# Fitting an antibody to the charged helices of ribosomal protein uL29

A surface rich in charged side chains is awkward to bind, because each charge that gets covered loses water and needs something in return. That is the problem on large ribosomal subunit protein uL29 from Crocosphaera subtropica, where a mostly helical site mixes acidic residues with arginines and a few hydrophobic side chains.

Target sequence: MALPKIEEVRQLSDEELAEEIIATKRELFDLRFQQATRQLENTHEFKHTRHRMAQLLTIERERQLNINQSSSTSAEEA

Starting antibody Fv: VH: QVQLQQSGPRLVRPSQTLSLTCAISGDSVSNPGVYWSWIRQSPSRGLEWLGRTFYNGIWRNDYAVSVKSRITVNPDTSRNQFTLQLNSVTPEDTALYYCARSEGGGPFGPLDYWGQGTLVTVSS VL: QSALTQPASVSGSPGQSITISCTGTSSNIGLYDEVTWYQQHPDKAPKVLLYYVDTRASGVSSRFSGSKSGNTASLTISGLQAEDQADYHCSSRGLALQLVFGGGTKLTVL

A model of the two together, with the target as the first chain:
């Protein structure tokens, strides 16, 4: 499944994206705790969750750049 | 070997609180990286995940959106069990209730151990 | 009203292959690989067959295989046997740390 899950992230609304980023950060914290204290069997889930976090942050950054670019364009046209 | 033993009443009146207990042997309710869930099954809705409790440095709960205003899942480390409380029940809450353990690797891993099931009827 | 859509029933003859579908959305099956299939015989709790789309649980026959394309996950049972007659359920991770199930499929072996 190393294929375009990024496209499915693009379909999230801004609100859904923000909520999912928060949820995924919580997941990563919990997995780091598990790794530090006991459970080596969480390694594949940890990697998978990091990948999802990267996808979510990529889309968030793209949307932020689009907002900044639109603001700059609007200001020059005024 | 991990075993989950359920207990609780089988008849609950509308508007009351449904309470079920899941006793754990062969594992600890506070074992980091292990997730403890309640699931129910009815002919009209099939399987429905209700919520989970787990310990990863602090205790956490996640609840299904459909019931989150009415549900509480509590661990009890001294008795090595966890409970379901579902408030303000209606006949739509009639179902076969299961407790289950999620295999390590995250809260969405396979539910690999299940309790025996408790059929709860909500009726006057 | 299940979050994931499965056919209500599927049938096949011994020795045939059958496929059971599980269709969700881009917010669950389309986004996540945490897809699990369960087998449930009458009066028993569900048993894990596959998880992460295509990984067989310990002790599960290689006759059971899984795949995913877009928003649809599929369970394929090859070499159908009488004991495969059961209910089959799919589950998926959803947004906001949710776990969602399909409505279930009754497999009849004729």
């Amino acid at each position: 499944m190393a294929l375009p899950k990024i496209e499915e992230v693009r379909q999230l609304s801004d609100e859904e994206l923000a909520e999912e980023i928060i949820a995924t950060k919580r997941e990563l914290f919990d997995l780091r705790f598990q790794q530090a204290t006991r459970q080596l069997e969480n390694t594949h889930e940890f990697k998978h969750t990091r990948h999802r976090m990267a996808q979510l942050l990529t889309i968030e950054r793209e949307r932020q750049l689009n907002i900044n670019q639109s603001s700059s364009t609007s200001a020059e046209e005024a | 070997q991990v075993q989950l033993q359920q207990s609780g009443p089988r008849l609950v009146r509308p508007s009351q609180t449904l309470s079920l207990t899941c006793a754990i042997s062969g594992d600890s309710v506070s074992n980091p990286g292990v997730y403890w869930s309640w699931i129910r099954q009815s002919p009209s809705r099939g399987l429905e995940w209700l919520g989970r409790t787990f310990y990863n440095g602090i205790w956490r709960n996640d609840y299904a959106v459909s019931v989150k205003s009415r549900i509480t899942v509590n661990p009890d480390t001294s008795r090595n069990q966890f409970t379901l409380q579902l408030n303000s029940v209606t006949p739509e809450d009639t179902a076969l209730y299961y407790c289950a353990r999620s295999e390590g690797g995250g809260p969405f891993g396979p539910l690999d151990y299940w309790g025996q099931g408790t059929l709860v009827t909500v009726s006057s | 009203q299940s979050a994931l859509t499965q056919p209500a029933s599927v049938s096949g003859s011994p020795g045939q292959s059958i496929t059971i579908s599980c269709t969700g959305t881009s917010s669950n099956i389309g986004l996540y690989d945490e897809v699990t299939w369960y087998q449930q015989h009458p009066d028993k709790a569900p048993k894990v067959l596959l998880y992460y789309v295509d990984t067989r649980a310990s002790g599960v026959s290689s006759r059971f295989s899984g795949s995913k394309s877009g928003n649809t996950a599929s369970l394929t049972i090859s070499g159908l046997q009488a004991e495969d007659q059961a209910d089959y359920h799919c589950s998926s991770r959803g947004l906001a740390l949710q776990l969602v199930f399909g409505g279930g499929t009754k497999l009849t072996v004729l």

Every structure here is a model, and computation rather than experiment decides whether a substitution helps, hurts or leaves binding alone. Residues are numbered sequentially along each chain, without an antibody numbering scheme. Each round is compared with the working design, the best one so far.

## Round 1: light-chain E34Y

Light-chain E34, in CDR-L1, sits near target E27, putting two negative charges side by side. With tyrosine there, predicted binding is improved, and E34Y enters the working design.

The tyrosine lies against target E45 and hydrogen bonds to it. The gain plausibly comes from both removing a repulsion and offering a donor to a carboxylate, though this round cannot separate the two.

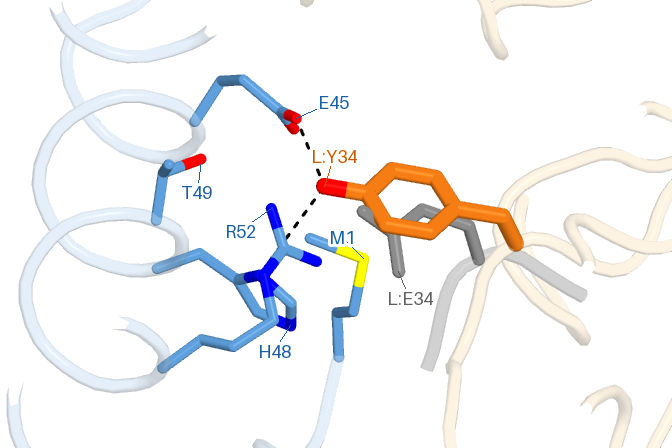
Light-chain E34Y, with the old side chain in gray, the new one in orange, and target M1, E45, H48, T49 and R52 in blue. Only one of the repeated predictions is pictured each time, with dashes for its possible hydrogen bonds; a bond that most other predictions lack is treated as absent in the text.

## Round 2: heavy-chain P107Y

Heavy-chain P107, in CDR-H3, only grazes target E27. Predicted binding is slightly improved by tyrosine, so P107Y is carried forward.

The new side chain rests against target R26, E27 and D30 and hydrogen bonds to R26 and D30. Tyrosine reaches farther than proline, and its hydroxyl can both donate and accept, which probably suits this patch of mixed charge.

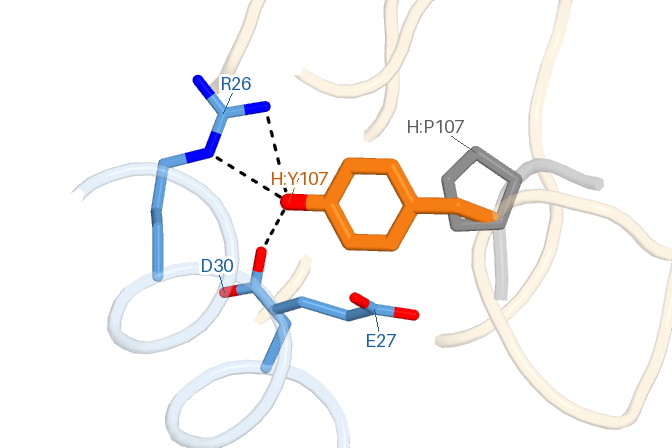
Heavy-chain P107Y with target R26, E27 and D30.

## Round 3: light-chain L31R

Light-chain L31, in CDR-L1, nestles against target E8, V9 and R52 and makes a backbone hydrogen bond to that arginine. The substitution leaves predicted binding greatly reduced, and leucine stays.

The new arginine hydrogen bonds to the backbone of target E8 and touches target L12, but it also comes close to target R52. Repulsion between the two positive charges, together with the loss of leucine's packing, is the likely cost.

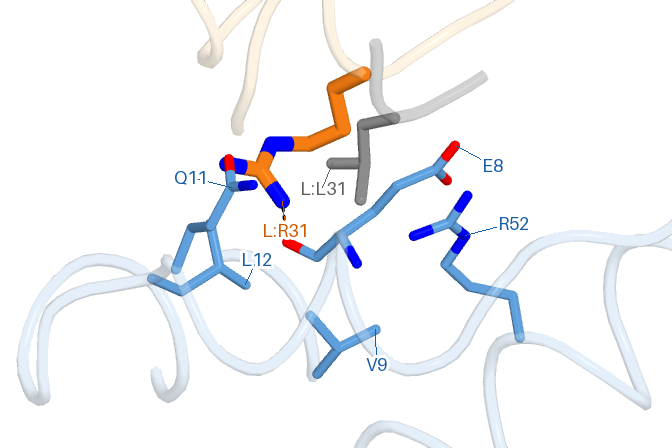
Light-chain L31R with target E8, V9, Q11, L12 and R52.

## Round 4: heavy-chain F108R

Heavy-chain F108, in CDR-H3, has only marginal contact with target E45. With arginine, predicted binding is essentially unchanged, so the working design keeps phenylalanine.

The arginine does form salt bridges to target E27 and E45 and a hydrogen bond to target T49. The cost of stripping water from these charges may cancel the benefit, and some packing on target R26 and D30 is lost elsewhere.

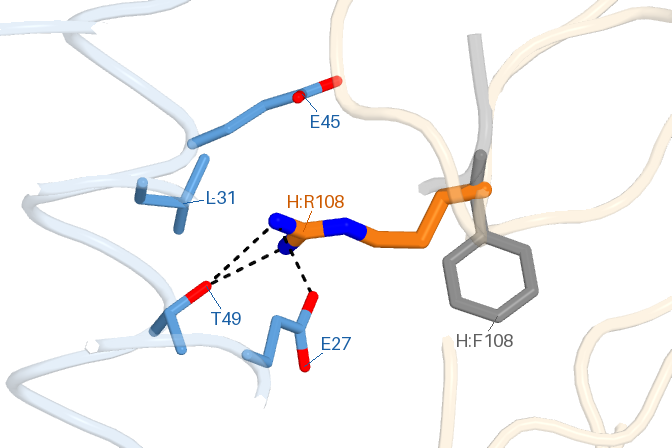
Heavy-chain F108R with target E27, L31, E45 and T49.

## Round 5: heavy-chain F108Q

The same phenylalanine at the edge of target E45 now becomes glutamine. Predicted binding is again about the same, and the substitution is set aside.

Glutamine hydrogen bonds to target E27. Since aromatic, cationic and neutral polar side chains fare alike, this position seems to have little preference among them.

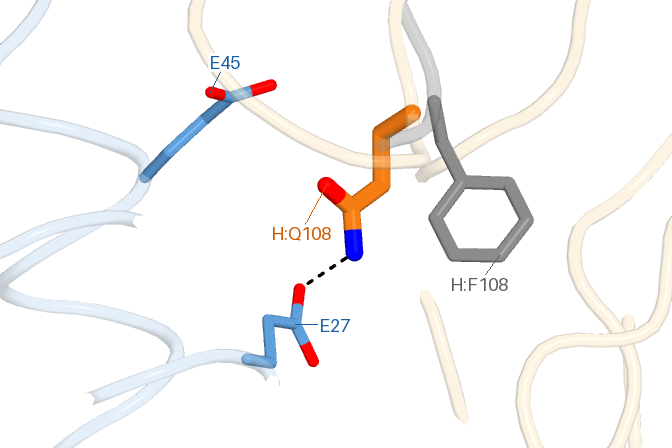
Heavy-chain F108Q with target E27 and E45.

## Round 6: heavy-chain N31H

In CDR-H1, heavy-chain N31 just brushes target Q39. Histidine leaves predicted binding unchanged and is not kept.

Its contact with target Q39 is equally faint, which suggests the position is too peripheral for this swap to matter.

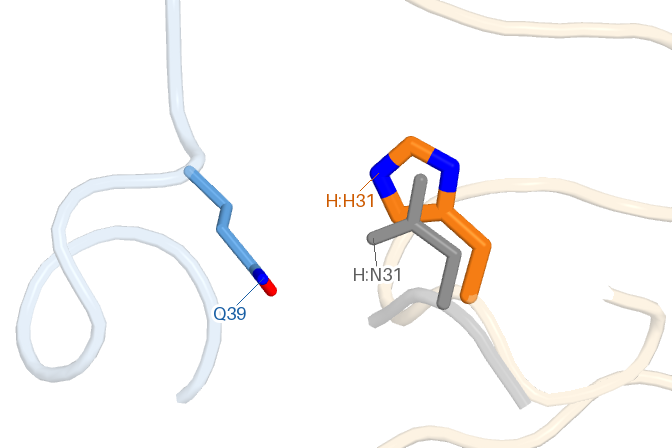
Heavy-chain N31H with target Q39.

## Round 7: light-chain S26L

Light-chain S26, in CDR-L1, rests against target Q11. Predicted binding is reduced with leucine, so serine remains.

Leucine touches both target E8 and Q11, while light-chain L31 loses its contact with target V9. A bulky hydrophobic group may be a poor partner for two polar side chains, and it may also disturb the loop's existing fit.

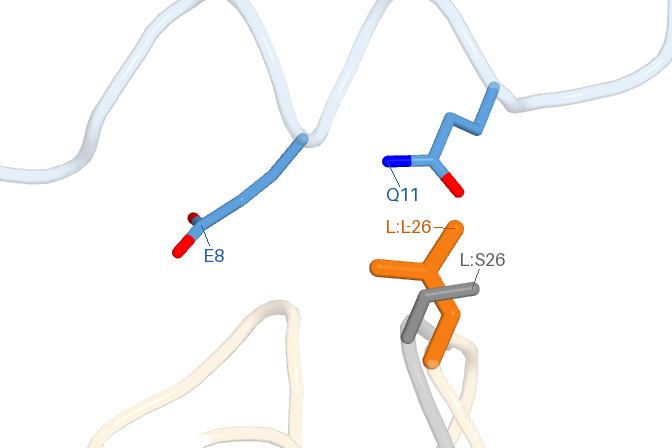
Light-chain S26L with target E8 and Q11.

## Round 8: light-chain L31W

Tryptophan replaces the light-chain leucine that contacts target E8, V9 and R52. The result is reduced predicted binding, and the working design stands.

The indole keeps those neighbors and reaches target E20 and L56, but the backbone hydrogen bond to target R52 is gone. Taken with L31R, this suggests that the spot suits a nonpolar side chain of moderate size, and that wider contact need not mean a better fit.

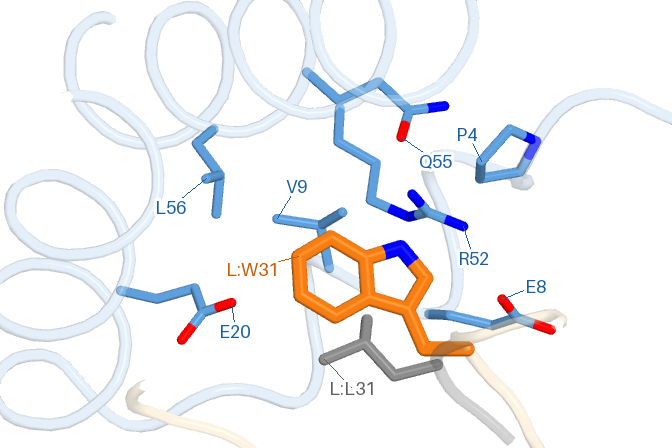
Light-chain L31W with target P4, E8, V9, E20, R52, Q55 and L56.

## Round 9: heavy-chain R60Y

Heavy-chain R60, in CDR-H2, forms a salt bridge with target D30 while pressing against the like-charged target R26. Swapping in tyrosine leaves predicted binding about level, and R60Y is not adopted.

The ring still lies against target R26, but both the attraction and the repulsion disappear, so the effects may roughly cancel.

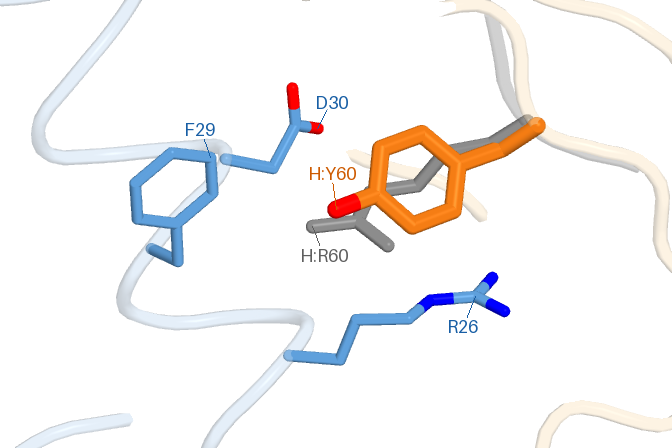
Heavy-chain R60Y with target R26, F29 and D30.

## Round 10: heavy-chain G106Y

Heavy-chain G106, in CDR-H3, hydrogen bonds through its backbone to target E45. Predicted binding is unchanged by tyrosine, so glycine stays.

The tyrosine touches target N42 and hydrogen bonds to it, while the bond to target E45 is lost. This looks like an even trade of polar contacts.

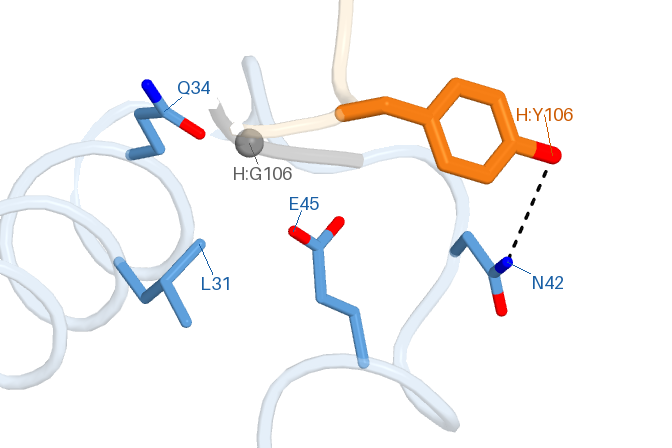
Heavy-chain G106Y with target L31, Q34, N42 and E45.

## Round 11: heavy-chain R60N

Asparagine now replaces the heavy-chain arginine that pairs with target D30 and sits against target R26. Predicted binding is slightly improved, and R60N joins the working design.

The asparagine hardly reaches target R26. Heavy-chain Y35 gains packing and a hydrogen bond with target D30, while heavy-chain Y107 loses its hydrogen bonds to target R26 and D30. Removing the charge cannot be the whole explanation, because R60Y does that too. A shorter neutral side chain may give its neighbors room to settle, but the contacts do not clearly explain this small gain.

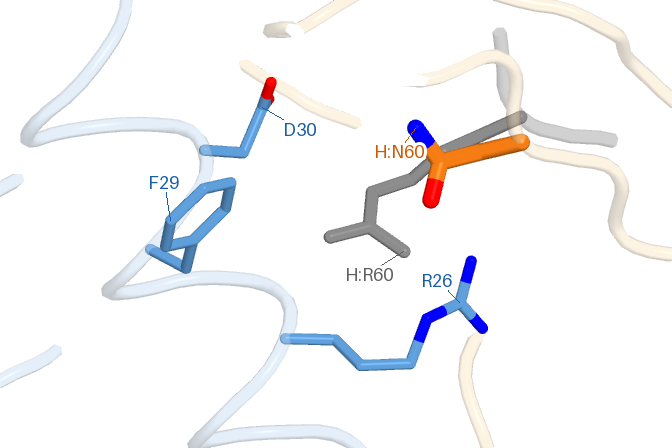
Heavy-chain R60N with target R26, F29 and D30.

## Round 12: light-chain G30H

Light-chain G30, in CDR-L1, makes glancing contact with target E8. With histidine, predicted binding holds steady, and glycine is retained.

The imidazole engages target E8 no more closely, so the added side chain probably has little to work with.

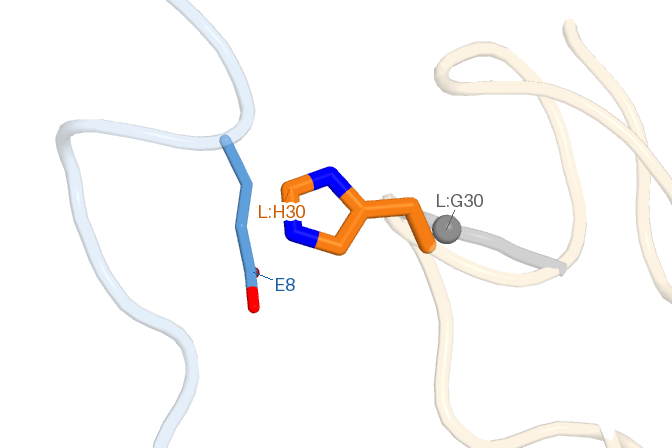
Light-chain G30H with target E8.

## Round 13: heavy-chain G106Y

This substitution returns in a working design that contains heavy-chain R60N, where heavy-chain G106 only skims target E45. Once more predicted binding is unchanged, and tyrosine is not kept.

It again packs and hydrogen bonds with target N42. That contact appears in both backgrounds without a net benefit.

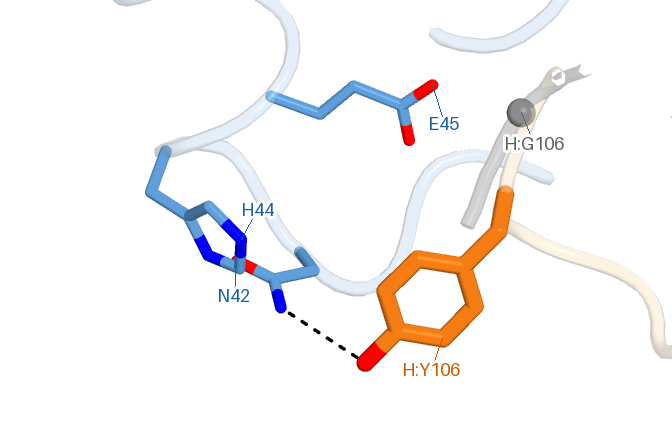
Heavy-chain G106Y with target N42, H44 and E45.

## Round 14: heavy-chain G105N

Heavy-chain G105, also in CDR-H3, lies at the fringe of target N42 and E45. Asparagine makes no real difference to predicted binding and is left out.

It makes only light contact with target E41, N42 and E45, so its amide apparently finds no firm partner.

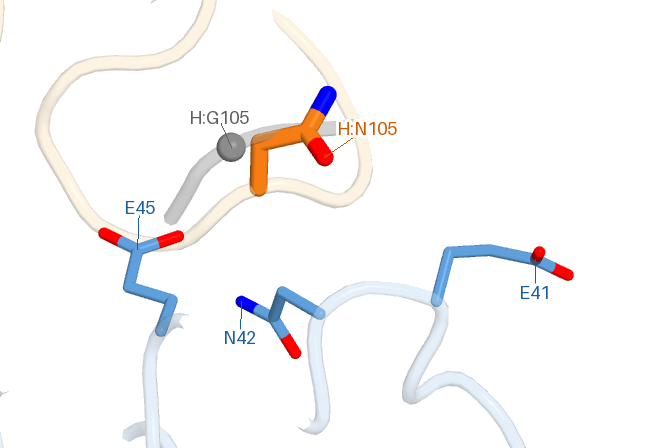
Heavy-chain G105N with target E41, N42 and E45.

## Round 15: light-chain S26T

In the current working design, light-chain S26 hydrogen bonds to target Q11. Predicted binding is unchanged with threonine, so serine stays.

Threonine loses that bond and scarcely meets target Q11. The bond therefore seems dispensable, and the penalty for S26L more likely reflects size or hydrophobicity.

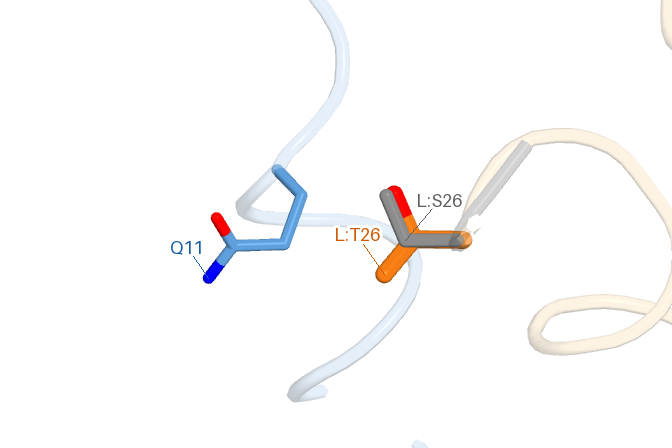
Light-chain S26T with target Q11.

## Light-chain E34Y + heavy-chain P107Y + heavy-chain R60N

The best design overall carries these three substitutions: VH: QVQLQQSGPRLVRPSQTLSLTCAISGDSVSNPGVYWSWIRQSPSRGLEWLGRTFYNGIWNNDYAVSVKSRITVNPDTSRNQFTLQLNSVTPEDTALYYCARSEGGGYFGPLDYWGQGTLVTVSS VL: QSALTQPASVSGSPGQSITISCTGTSSNIGLYDYVTWYQQHPDKAPKVLLYYVDTRASGVSSRFSGSKSGNTASLTISGLQAEDQADYHCSSRGLALQLVFGGGTKLTVL

Its predicted binding is greatly improved over the start, although the modelled interface is only moderately confident.

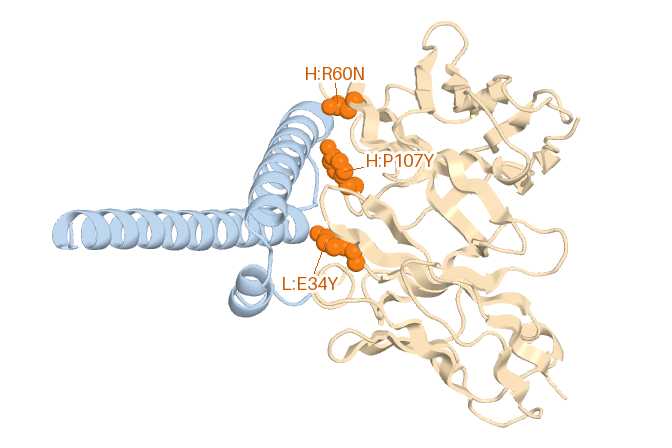
The final complex, with the target in pale blue, the binder in pale orange and the side chains that differ from the start as orange spheres.

## What this target wants from a binder

The modelled interface holds target E20 through light-chain Y32, R93 and the A96 backbone, with light-chain R93 also pairing with target E27. Light-chain L95 and L97 supply packing nearby. Heavy-chain P32 and N56 cover target F33, heavy-chain Y35 bonds to target D30 and Q34, and heavy-chain D62 pairs with target R26. None of these binder positions is varied, so their importance is inferred from contacts alone.

Among the tested positions, the predictions favor tyrosine at light-chain 34, facing target E45, and at heavy-chain 107, across target E27 and D30. They also favor leucine at light-chain 31, a small polar residue at light-chain 26 and, slightly, the short neutral asparagine at heavy-chain 60.

They argue against glutamate at light-chain 34, leucine at light-chain 26, and tryptophan or especially arginine at light-chain 31. New hydrogen bonds or salt bridges from heavy-chain 106 and 108 bring no predicted gain, so an added contact has to be weighed against the water and the existing contacts it displaces.